# Designing a nanobody against the YjcQ protein

Target, YjcQ from Bacillota: MNDNFKCIYKILRTLEKAMDCPEFDLAQIDHNTLEISKERWARYLEMMADIGYIKGIRVYEDVTGGTVVDNQGIRITLKGLEYLSENTIMQRMYKTAKGIKEITPGL

Starting nanobody, numbered sequentially rather than by an antibody scheme: EVQLVESGGGQVETGGSLRLSCQASGSTDKIAFEAWFRQRPGKEREFVATIFLKTGRTTYGSSVKGRFTISRDNAKSTVYLQMNSLKPEDTAVYYCYAATFDDESWGQGTQVTVSS

Modelled complex:
């Protein structure tokens, strides 16, 4: 899984874990927390919203030309949940094919 | 990885108060949010409260809003649930929860019993 999809996966997984919360605090998945540029972060959110993996956010340019991410109640959709399900299966198969070894505790 | 240990459960009368504690250990710097859930007898586990660690912002389930308060002592990596004006329907096993980007952790649960 490349760095783009690792970041997208982290965003969607965190939103999935927060599904029981009435609202989600976007600061927990902001560009500083994800260790990426603000522009890259905004692109990920915009792309995921455009294809329907998330909703409740809007990305636009303000009057100064700066990128704004407007949190209107960010949440994961059923389509985003389907992506996570398929990506988890694919990631496990990828790790197995590369021979990635789990550490066996206590032996 | 994060380990969670709850304490503070017990029996209390209707209208009483109780404070639950949840101490986190391990990779606590990776936690995005912590929460309390509860499971009433014969019911599925339900959301109670969340605290978001970066901002301190909190949210509550509708059945406990105004009566319960979640808070955190960052120095002790400990989350609290102050439960006031307790009702018999608050009787449940209360579970502490922590979420990171990659993982989630659950405590073993602590029993709260509210008697009439």
């Amino acid at each position: 899984m490349n760095d783009n999809f690792k970041c997208i996966y982290k965003i969607l997984r965190t939103l999935e874990k927060a599904m029981d919360c009435p609202e989600f605090d976007l600061a927990q998945i902001d560009h500083n927390t994800l260790e990426i540029s603000k522009e890259r972060w905004a692109r990920y959110l915009e792309m995921m919203a455009d294809i329907g993996y998330i909703k409740g956010i809007r990305v636009y340019e303000d009057v100064t030309g700066g990128t704004v991410v407007d949190n209107q109640g960010i949440r994961i959709t059923l389509k985003g949940l389907e992506y996570l399900s398929e990506n988890t299966i694919m990631q496990r198969m990828y790790k197995t094919a590369k021979g990635i070894k789990e550490i066996t505790p206590g032996l | 990885e994060v380990q969670l240990v709850e304490s503070g459960g017990g029996q209390v009368e209707t209208g009483g108060s109780l404070r639950l504690s949840c101490q986190a250990s391990g990779s606590t710097d990776k936690i995005a949010f912590e929460a309390w859930f509860r499971q009433r007898p014969g019911k599925e586990r339900e959301f109670v409260a969340t605290i978001f660690l970066k901002t301190g912002r909190t949210t509550y389930g509708s059945s406990v809003k105004g009566r319960f308060t979640i808070s955190r002592d960052n120095a002790k990596s400990t989350v609290y649930l102050q439960m006031n004006s307790l009702k018999p329907e608050d009787t449940a096993v209360y579970y502490c929860y922590a979420a990171t980007f990659d993982d989630e952790s659950w405590g073993q649960g602590t029993q709260v019993t509210v008697s009439s």

The structures and binding effects described here may be plausible, but all are computed predictions, not measurements.

## Mutant 1

Problem: In the binder's CDR3 loop, Tyr97 grazes target Lys17, and Thr100 makes a backbone hydrogen bond with it. Is Y97Q with T100W positive, negative or null for predicted affinity?

Solution: Negative, most likely, so the starting design remains the parent. Gln97 has no steady partner, Trp100 only brushes Lys17, and binder Ala99 and Phe101 lose their contacts with that lysine. The pair probably shifts the loop away from the target helix.

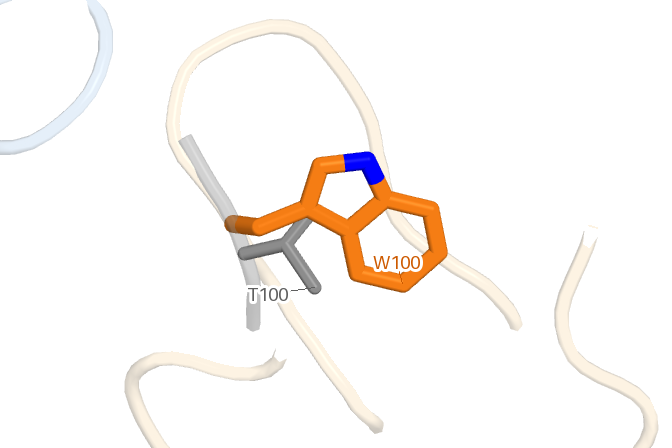
T100W, with the old side chain gray and the new one orange; target residues, blue in close-ups, are too distant to appear here. In every panel, a dashed line is a polar contact in that particular model; the discussion ignores those that don't recur across predictions.

## Mutant 2

Problem: Binder Phe52, in CDR2, rests against target Phe24, Asp25 and Gln28, while Asp102, in CDR3, skims target Lys10, Arg13 and Lys17. In which direction do F52S and D102E push binding?

Solution: Downward, by prediction. Ser52 hydrogen-bonds to Asp25 but loses Phe24, and binder Lys54 loses its backbone bond with Gln28. Glu102 stays peripheral. A small polar group may be a poor substitute for the ring's broad surface.

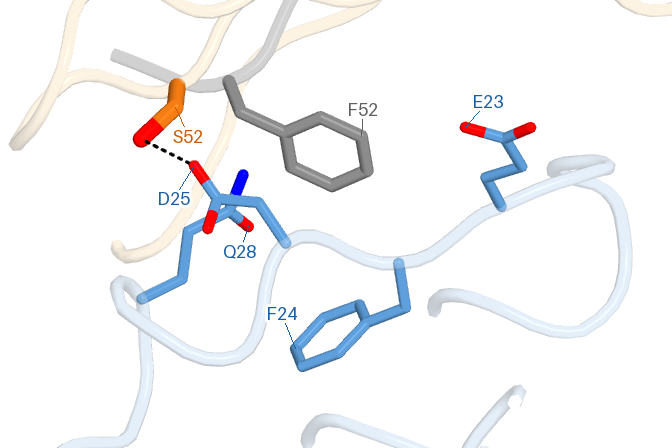
F52S beside target Glu23, Phe24, Asp25 and Gln28.

## Mutant 3

Problem: Binder Tyr97 and Asp102 only graze the target helix bearing Lys17. If Y97H and D102H were adopted, would they be worth keeping?

Solution: No, predicted binding declines. His97 remains marginal, His102 gains a backbone hydrogen bond with target Arg13, and binder Glu104 meets Lys17. However, binder Thr100, Phe101 and Asp103 lose their backbone bonds with Lys17, which may outweigh the gains.

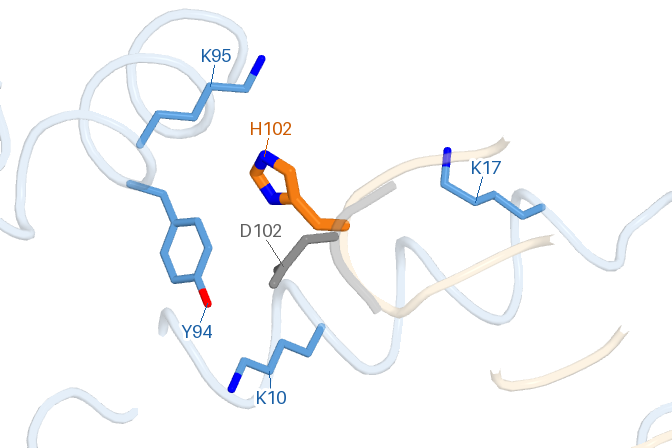
D102H with target Lys10, Lys17, Tyr94 and Lys95.

## Mutant 4

Problem: Binder Lys54, in CDR2, touches target Ala27, hydrogen-bonds with Gln28 and Thr33, and forms a salt bridge with Asp30. Binder Asp103 has a backbone bond with target Lys17. Do K54S and D103Y reduce affinity?

Solution: Yes, computed affinity falls sharply, and no reliable binding arrangement emerges. Serine lacks lysine's reach and charge, while tyrosine adds bulk to CDR3; either could be responsible.

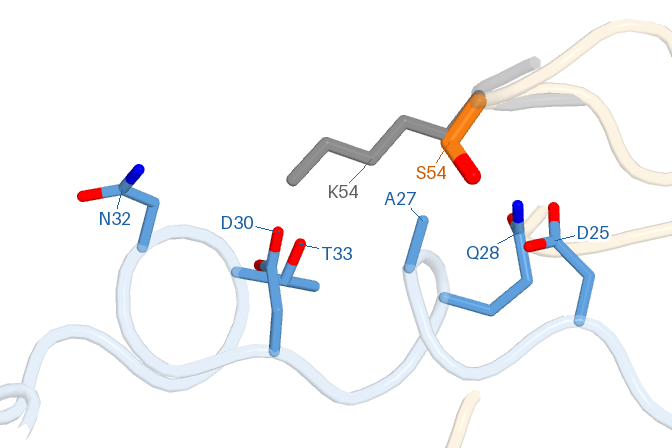
K54S laid onto the parent's pose, near target Ala27, Gln28, Asp30 and Thr33.

## Mutant 5

Problem: Binder Leu53, in CDR2, lightly touches target Gln28, as binder Tyr97 does target Lys17. Is the mutant with L53W and Y97I predicted to be the better binder?

Solution: No, it is predicted to be far worse and cannot be placed on the target with confidence. Such faint original contacts do not explain the loss. These residues might instead support the shape of the binding loops.

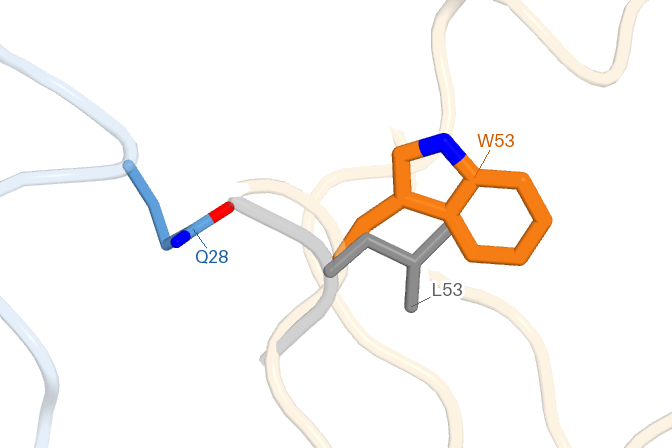
L53W beside target Gln28.

## Mutant 6

Problem: Binder Phe101, in CDR3, nestles against target Lys10, Thr33 and Leu34. Like binder Asp103, it has a backbone bond with target Lys17. Are F101T and D103Q likely to harm binding?

Solution: Yes, they are predicted to be harmful. The binder's position becomes uncertain, leaving the new contacts unknown. Threonine is probably too small to span the helical surface that the ring covers, though Gln103 may contribute.

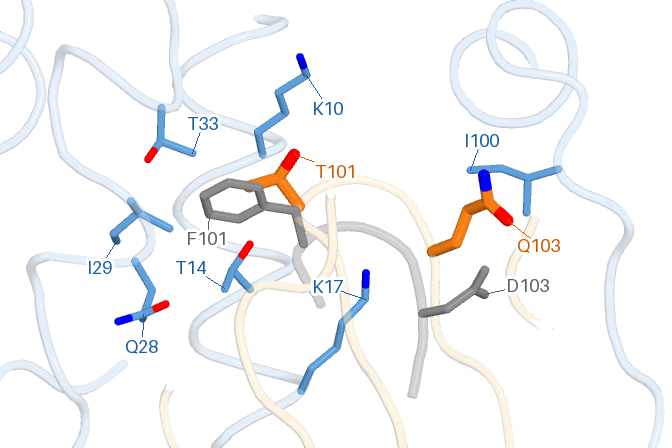
F101T and D103Q with target Lys10, Thr14, Lys17 and Thr33.

## Mutant 7

Problem: Binder Phe33, in CDR1, lies against target Lys17, Ala18 and Phe24, and binder Lys54 engages target Ala27, Gln28, Asp30 and Thr33. Does F33L with K54H rate as positive, negative or null for predicted affinity?

Solution: Negative, most likely, with no dependable model of the complex. Leucine is hydrophobic but lacks a flat aromatic face, and histidine is shorter than lysine and mostly uncharged. Either difference could loosen the fit.

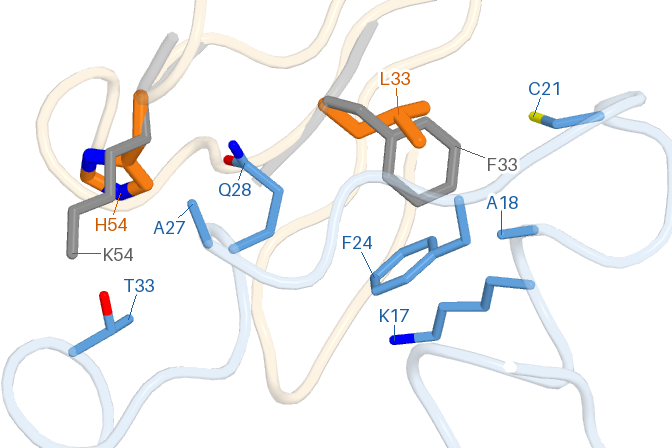
F33L and K54H on the parent's pose, near target Lys17, Ala18, Phe24 and Gln28.

## Mutant 8

Problem: Binder Phe52 covers target Phe24, Asp25 and Gln28, while its CDR2 neighbor Thr55 hydrogen-bonds to Asp25. Which way do F52R and T55R move binding?

Solution: Steeply downward in the prediction, which finds no convincing placement. Arginine could in principle pair with Asp25, but these long, charged side chains probably cannot reproduce the close fit of a ring and a small hydroxyl group.

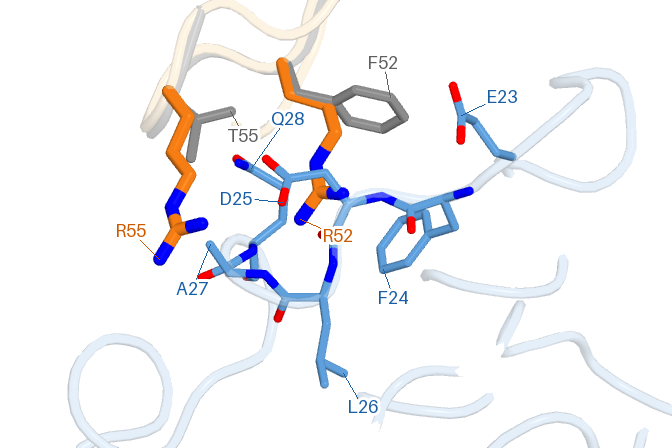
F52R and T55R on the parent's pose, beside target Glu23, Phe24, Asp25 and Gln28.

## Mutant 9

Problem: Binder Phe33 contacts target Lys17, Ala18 and Phe24, whereas binder Asp102 hardly reaches the target. Would F33I and D102W be worth keeping for binding?

Solution: No, modelled binding declines greatly and the binding mode is unresolved. Together with mutant 7, this suggests that branched aliphatic side chains replace Phe33 poorly, although the bulky Trp102 could also be at fault.

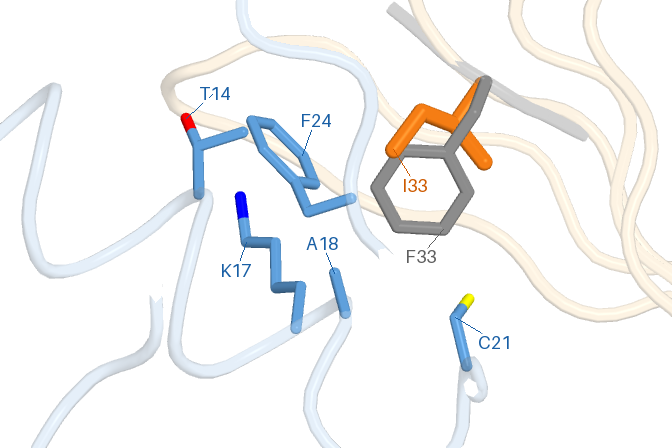
F33I on the parent's pose, among target Thr14, Lys17, Ala18, Cys21 and Phe24.

## Mutant 10

Problem: Binder Arg57, in CDR2, just brushes target Asp25, and binder Thr100 has a backbone bond with target Lys17. Do R57S and T100K reduce the binder's affinity?

Solution: No, predicted affinity increases, and this mutant becomes the parent. Ser57 hydrogen-bonds to Asp25 and Lys100 keeps the backbone bond, though binder Thr59 loses target Glu23. The short serine seems better placed than arginine to meet the carboxylate, but its effect cannot be separated from that of Lys100.

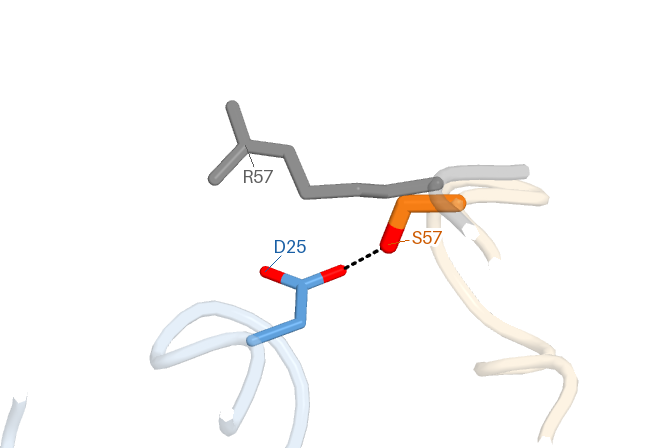
R57S beside target Asp25.

## Mutant 11

Problem: In the binder's CDR3, Ala99 sits against target Lys17, which Asp102 only skims. Is the mutant with A99V and D102T predicted to bind better than the parent?

Solution: No, it is predicted to be comparable, so the parent stays. Val99 still meets Lys17, Thr102 lies against target Tyr9, Lys10 and Arg13, and binder Glu104 gains a salt bridge with Lys17. Meanwhile, binder Phe33, Lys100 and Phe101 lose their contacts with that lysine. Gains and losses appear to cancel.

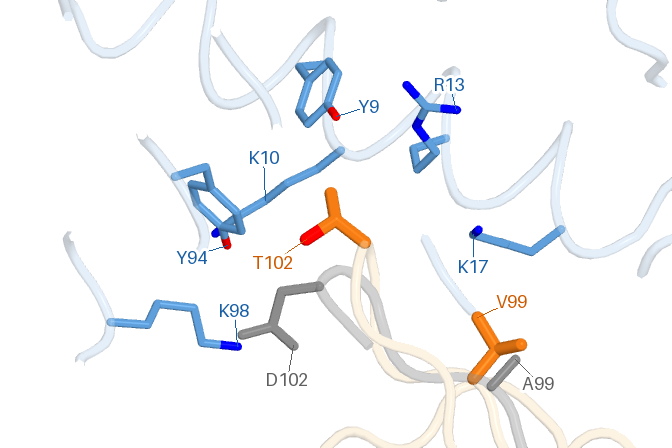
A99V and D102T with target Tyr9, Lys10, Arg13 and Lys17.

## Mutant 12

Problem: Binder Phe52 rests on target Phe24, Asp25 and Gln28, and binder Thr55 hydrogen-bonds to Asp25. Are F52H and T55Q likely to be harmful?

Solution: Yes, they are expected to harm binding severely, and no trustworthy pose results. Histidine keeps a ring but is smaller and more polar, and glutamine may overshoot Asp25. As in mutants 2 and 8, this patch seems to prefer a hydrophobic ring.

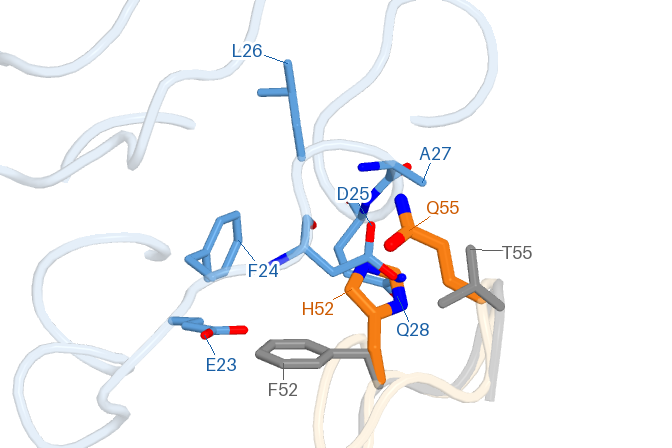
F52H and T55Q on the parent's pose, near target Phe24, Asp25 and Gln28.

## Mutant 13

Problem: Binder Ala32, in CDR1, grazes target Thr14 and Gln28, and binder Asp103 has a backbone bond with target Lys17. Is A32N with D103N positive, negative or null for predicted affinity?

Solution: Positive, most likely, and both changes enter the parent. Asn32 adds only a faint touch on target Thr33, and Asn103 keeps the backbone bond. These nearly unchanged contacts do not explain the gain.

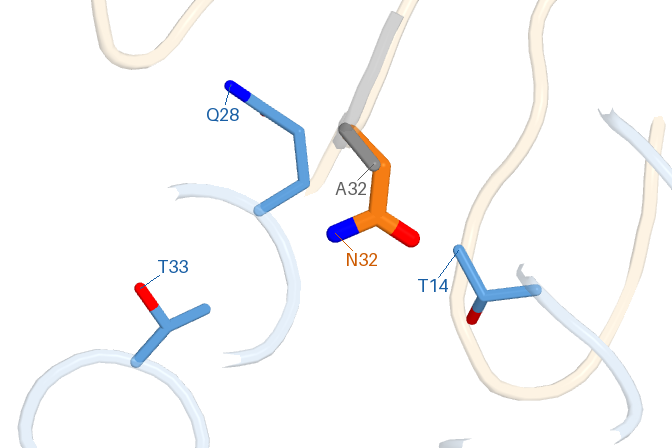
A32N with target Thr14, Gln28 and Thr33.

## Mutant 14

Problem: Binder Phe33 presses against target Lys17 and Ala18, and binder Phe101 against target Lys10, Thr33 and Leu34. In which direction do F33M and F101D push binding?

Solution: Far downward, as computed, with no well-defined complex. Both aromatic faces disappear, and aspartate would bring a charge close to the hydrophobic Leu34. That is probably costly, though the flexible methionine may share the blame.

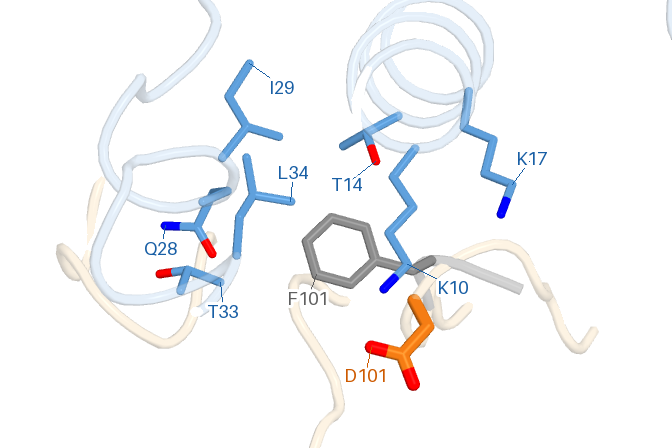
F101D on the parent's pose, among target Lys10, Thr14, Thr33 and Leu34.

## Mutant 15

Problem: In the binder's CDR2, Thr50 sits against target Cys21, and Leu53 scarcely meets target Gln28. If adopted, would T50R and L53I be worth keeping?

Solution: No, predicted binding drops heavily and the binder finds no clear position. Arginine may be too large for the space beside the Cys21 loop. Leu53 is also replaced in mutant 5, however, so its loss could matter too.

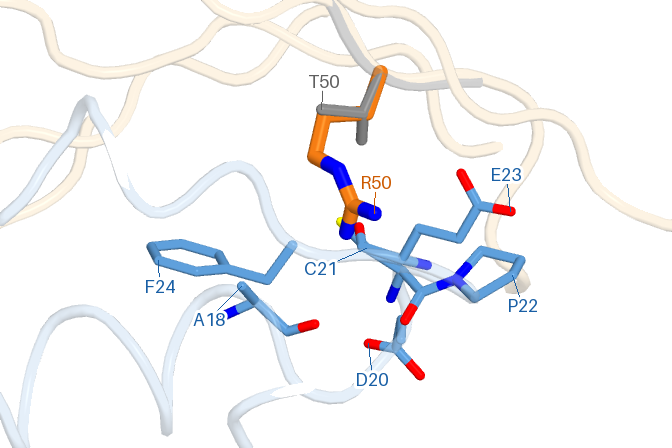
T50R on the parent's pose, beside target Asp20, Cys21, Pro22 and Phe24.

## Mutant 16

Problem: Binder Leu53 brushes target Gln28, while binder Lys54 touches target Ala27 and has a backbone bond with Gln28. Do L53F and K54D reduce affinity?

Solution: Yes, modelled affinity decreases greatly. Phe53 remains marginal. Asp54 touches Gln28 and hydrogen-bonds to target Thr33, but the Ala27 contact and the backbone bond are gone. A short acidic side chain plausibly suits this region poorly, given the nearby target Asp25 and Asp30, although Phe53 is not tested alone.

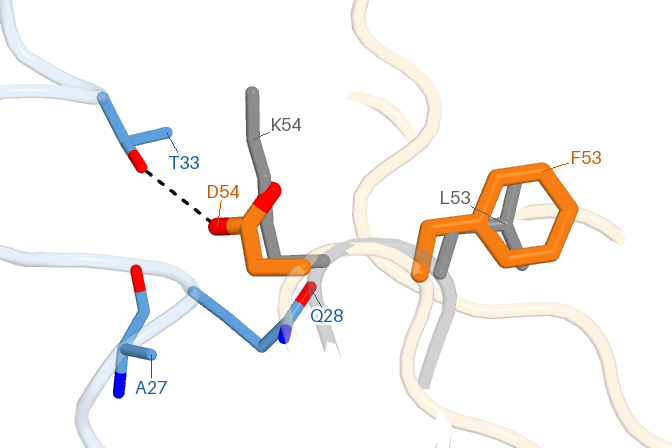
L53F and K54D with target Ala27, Gln28 and Thr33.

## Mutant 17

Problem: In the current parent, binder Ala99 only grazes target Lys17, and binder Lys100 has a backbone bond with it. Is the mutant with A99V and K100T predicted to be the better binder?

Solution: Yes, it is predicted to be better, and it becomes the parent. Binder Val99 and Glu104 settle against Lys17, while the backbone bonds of Thr100, Phe101 and Asn103 now go to target Arg13. Valine may fill space along the lysine's hydrocarbon stem. A99V brings no net gain in mutant 11, so any benefit seems to depend on its neighbors.

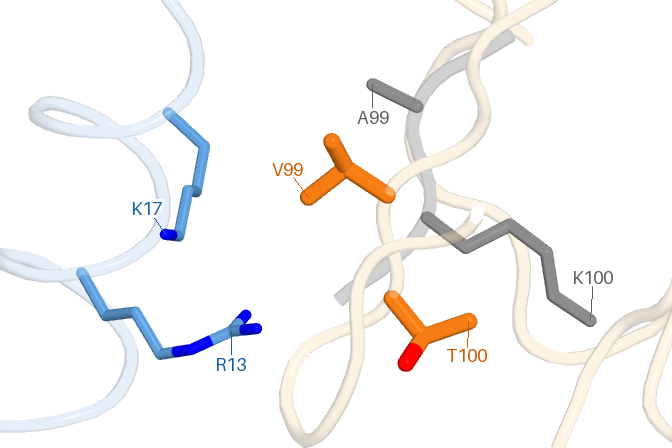
A99V and K100T with target Arg13 and Lys17.

## Mutant 18

Problem: Binder Ser57 hydrogen-bonds to target Asp25. Binder Phe101 covers target Lys10, Thr33 and Leu34 and has a backbone bond with Arg13. Are S57Y and F101E likely to harm binding?

Solution: Yes, the predicted harm is large. Tyr57 bonds to target Glu23 instead of Asp25. Glu101 forms a salt bridge with Lys10 but gives up Thr33, Leu34 and Arg13. The new polar pairings apparently cannot repay the lost packing and hydrogen bonds.

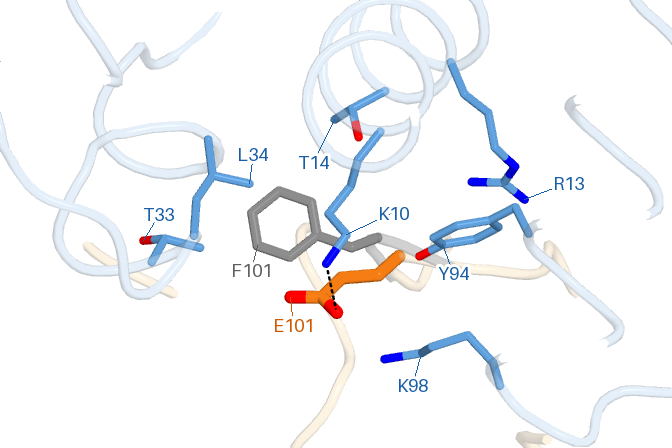
F101E with target Lys10, Arg13, Thr33 and Leu34.

## Mutant 19

Problem: Binder Asn32 lightly touches target Thr14, Gln28 and Thr33, and binder Thr100 has a backbone bond with target Arg13. Is N32F with T100I positive, negative or null for predicted affinity?

Solution: Strongly negative, most likely, and the complex cannot be modelled reliably. Phenylalanine may crowd the space at position 32, or isoleucine may disturb CDR3, but the contacts cannot settle which.

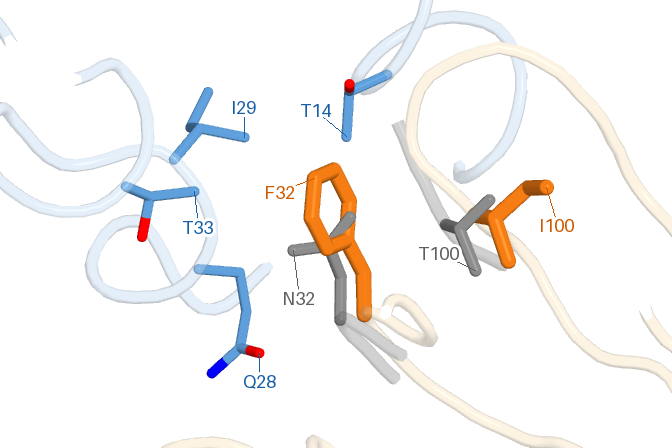
N32F and T100I with target Thr14, Gln28, Ile29 and Thr33.

## What the target wants from a binder

The best design is mutant 17, predicted to bind far better than the start, with a confidently modelled interface. It carries A32N, R57S, A99V and D103N, with position 100 back to threonine.

Its sequence: EVQLVESGGGQVETGGSLRLSCQASGSTDKINFEAWFRQRPGKEREFVATIFLKTGSTTYGSSVKGRFTISRDNAKSTVYLQMNSLKPEDTAVYYCYAVTFDNESWGQGTQVTVSS

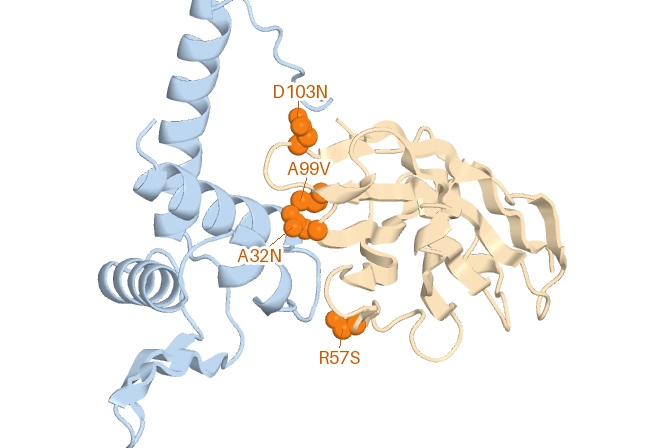
The final complex, with the target pale blue, the binder pale orange and the side chains that differ from the start as orange spheres.

The predictions favor keeping the binder's aromatic anchors: Phe33 on target Lys17 and Ala18, Phe52 on target Phe24, Asp25 and Gln28, and Phe101 on target Lys10, Thr33 and Leu34. The target loop from Asp20 to Pro22 rests on binder Thr50 and on Phe37, Phe47 and Thr59, the last three never varied.

In CDR2, they favor small hydroxyl side chains at positions 55 and 57 to bond with target Asp25, leucine at 53, and a long lysine at 54 lying along target Ala27, Gln28 and Thr33. In CDR3, they favor Val99 against target Lys17, which also forms a salt bridge with binder Glu104, and a loop shape that allows backbone bonds with target Arg13. Asparagines at binder positions 32 and 103 are favored as a pair, for unclear reasons.

The predictions argue against replacing the anchor rings with aliphatic, polar or charged groups, shortening Lys54, or placing very bulky residues at binder positions 32, 50, 53 and 55. A new hydrogen bond or salt bridge does not appear to make up for lost aromatic packing. Because every mutant combines two changes, each preference at a single position remains an inference.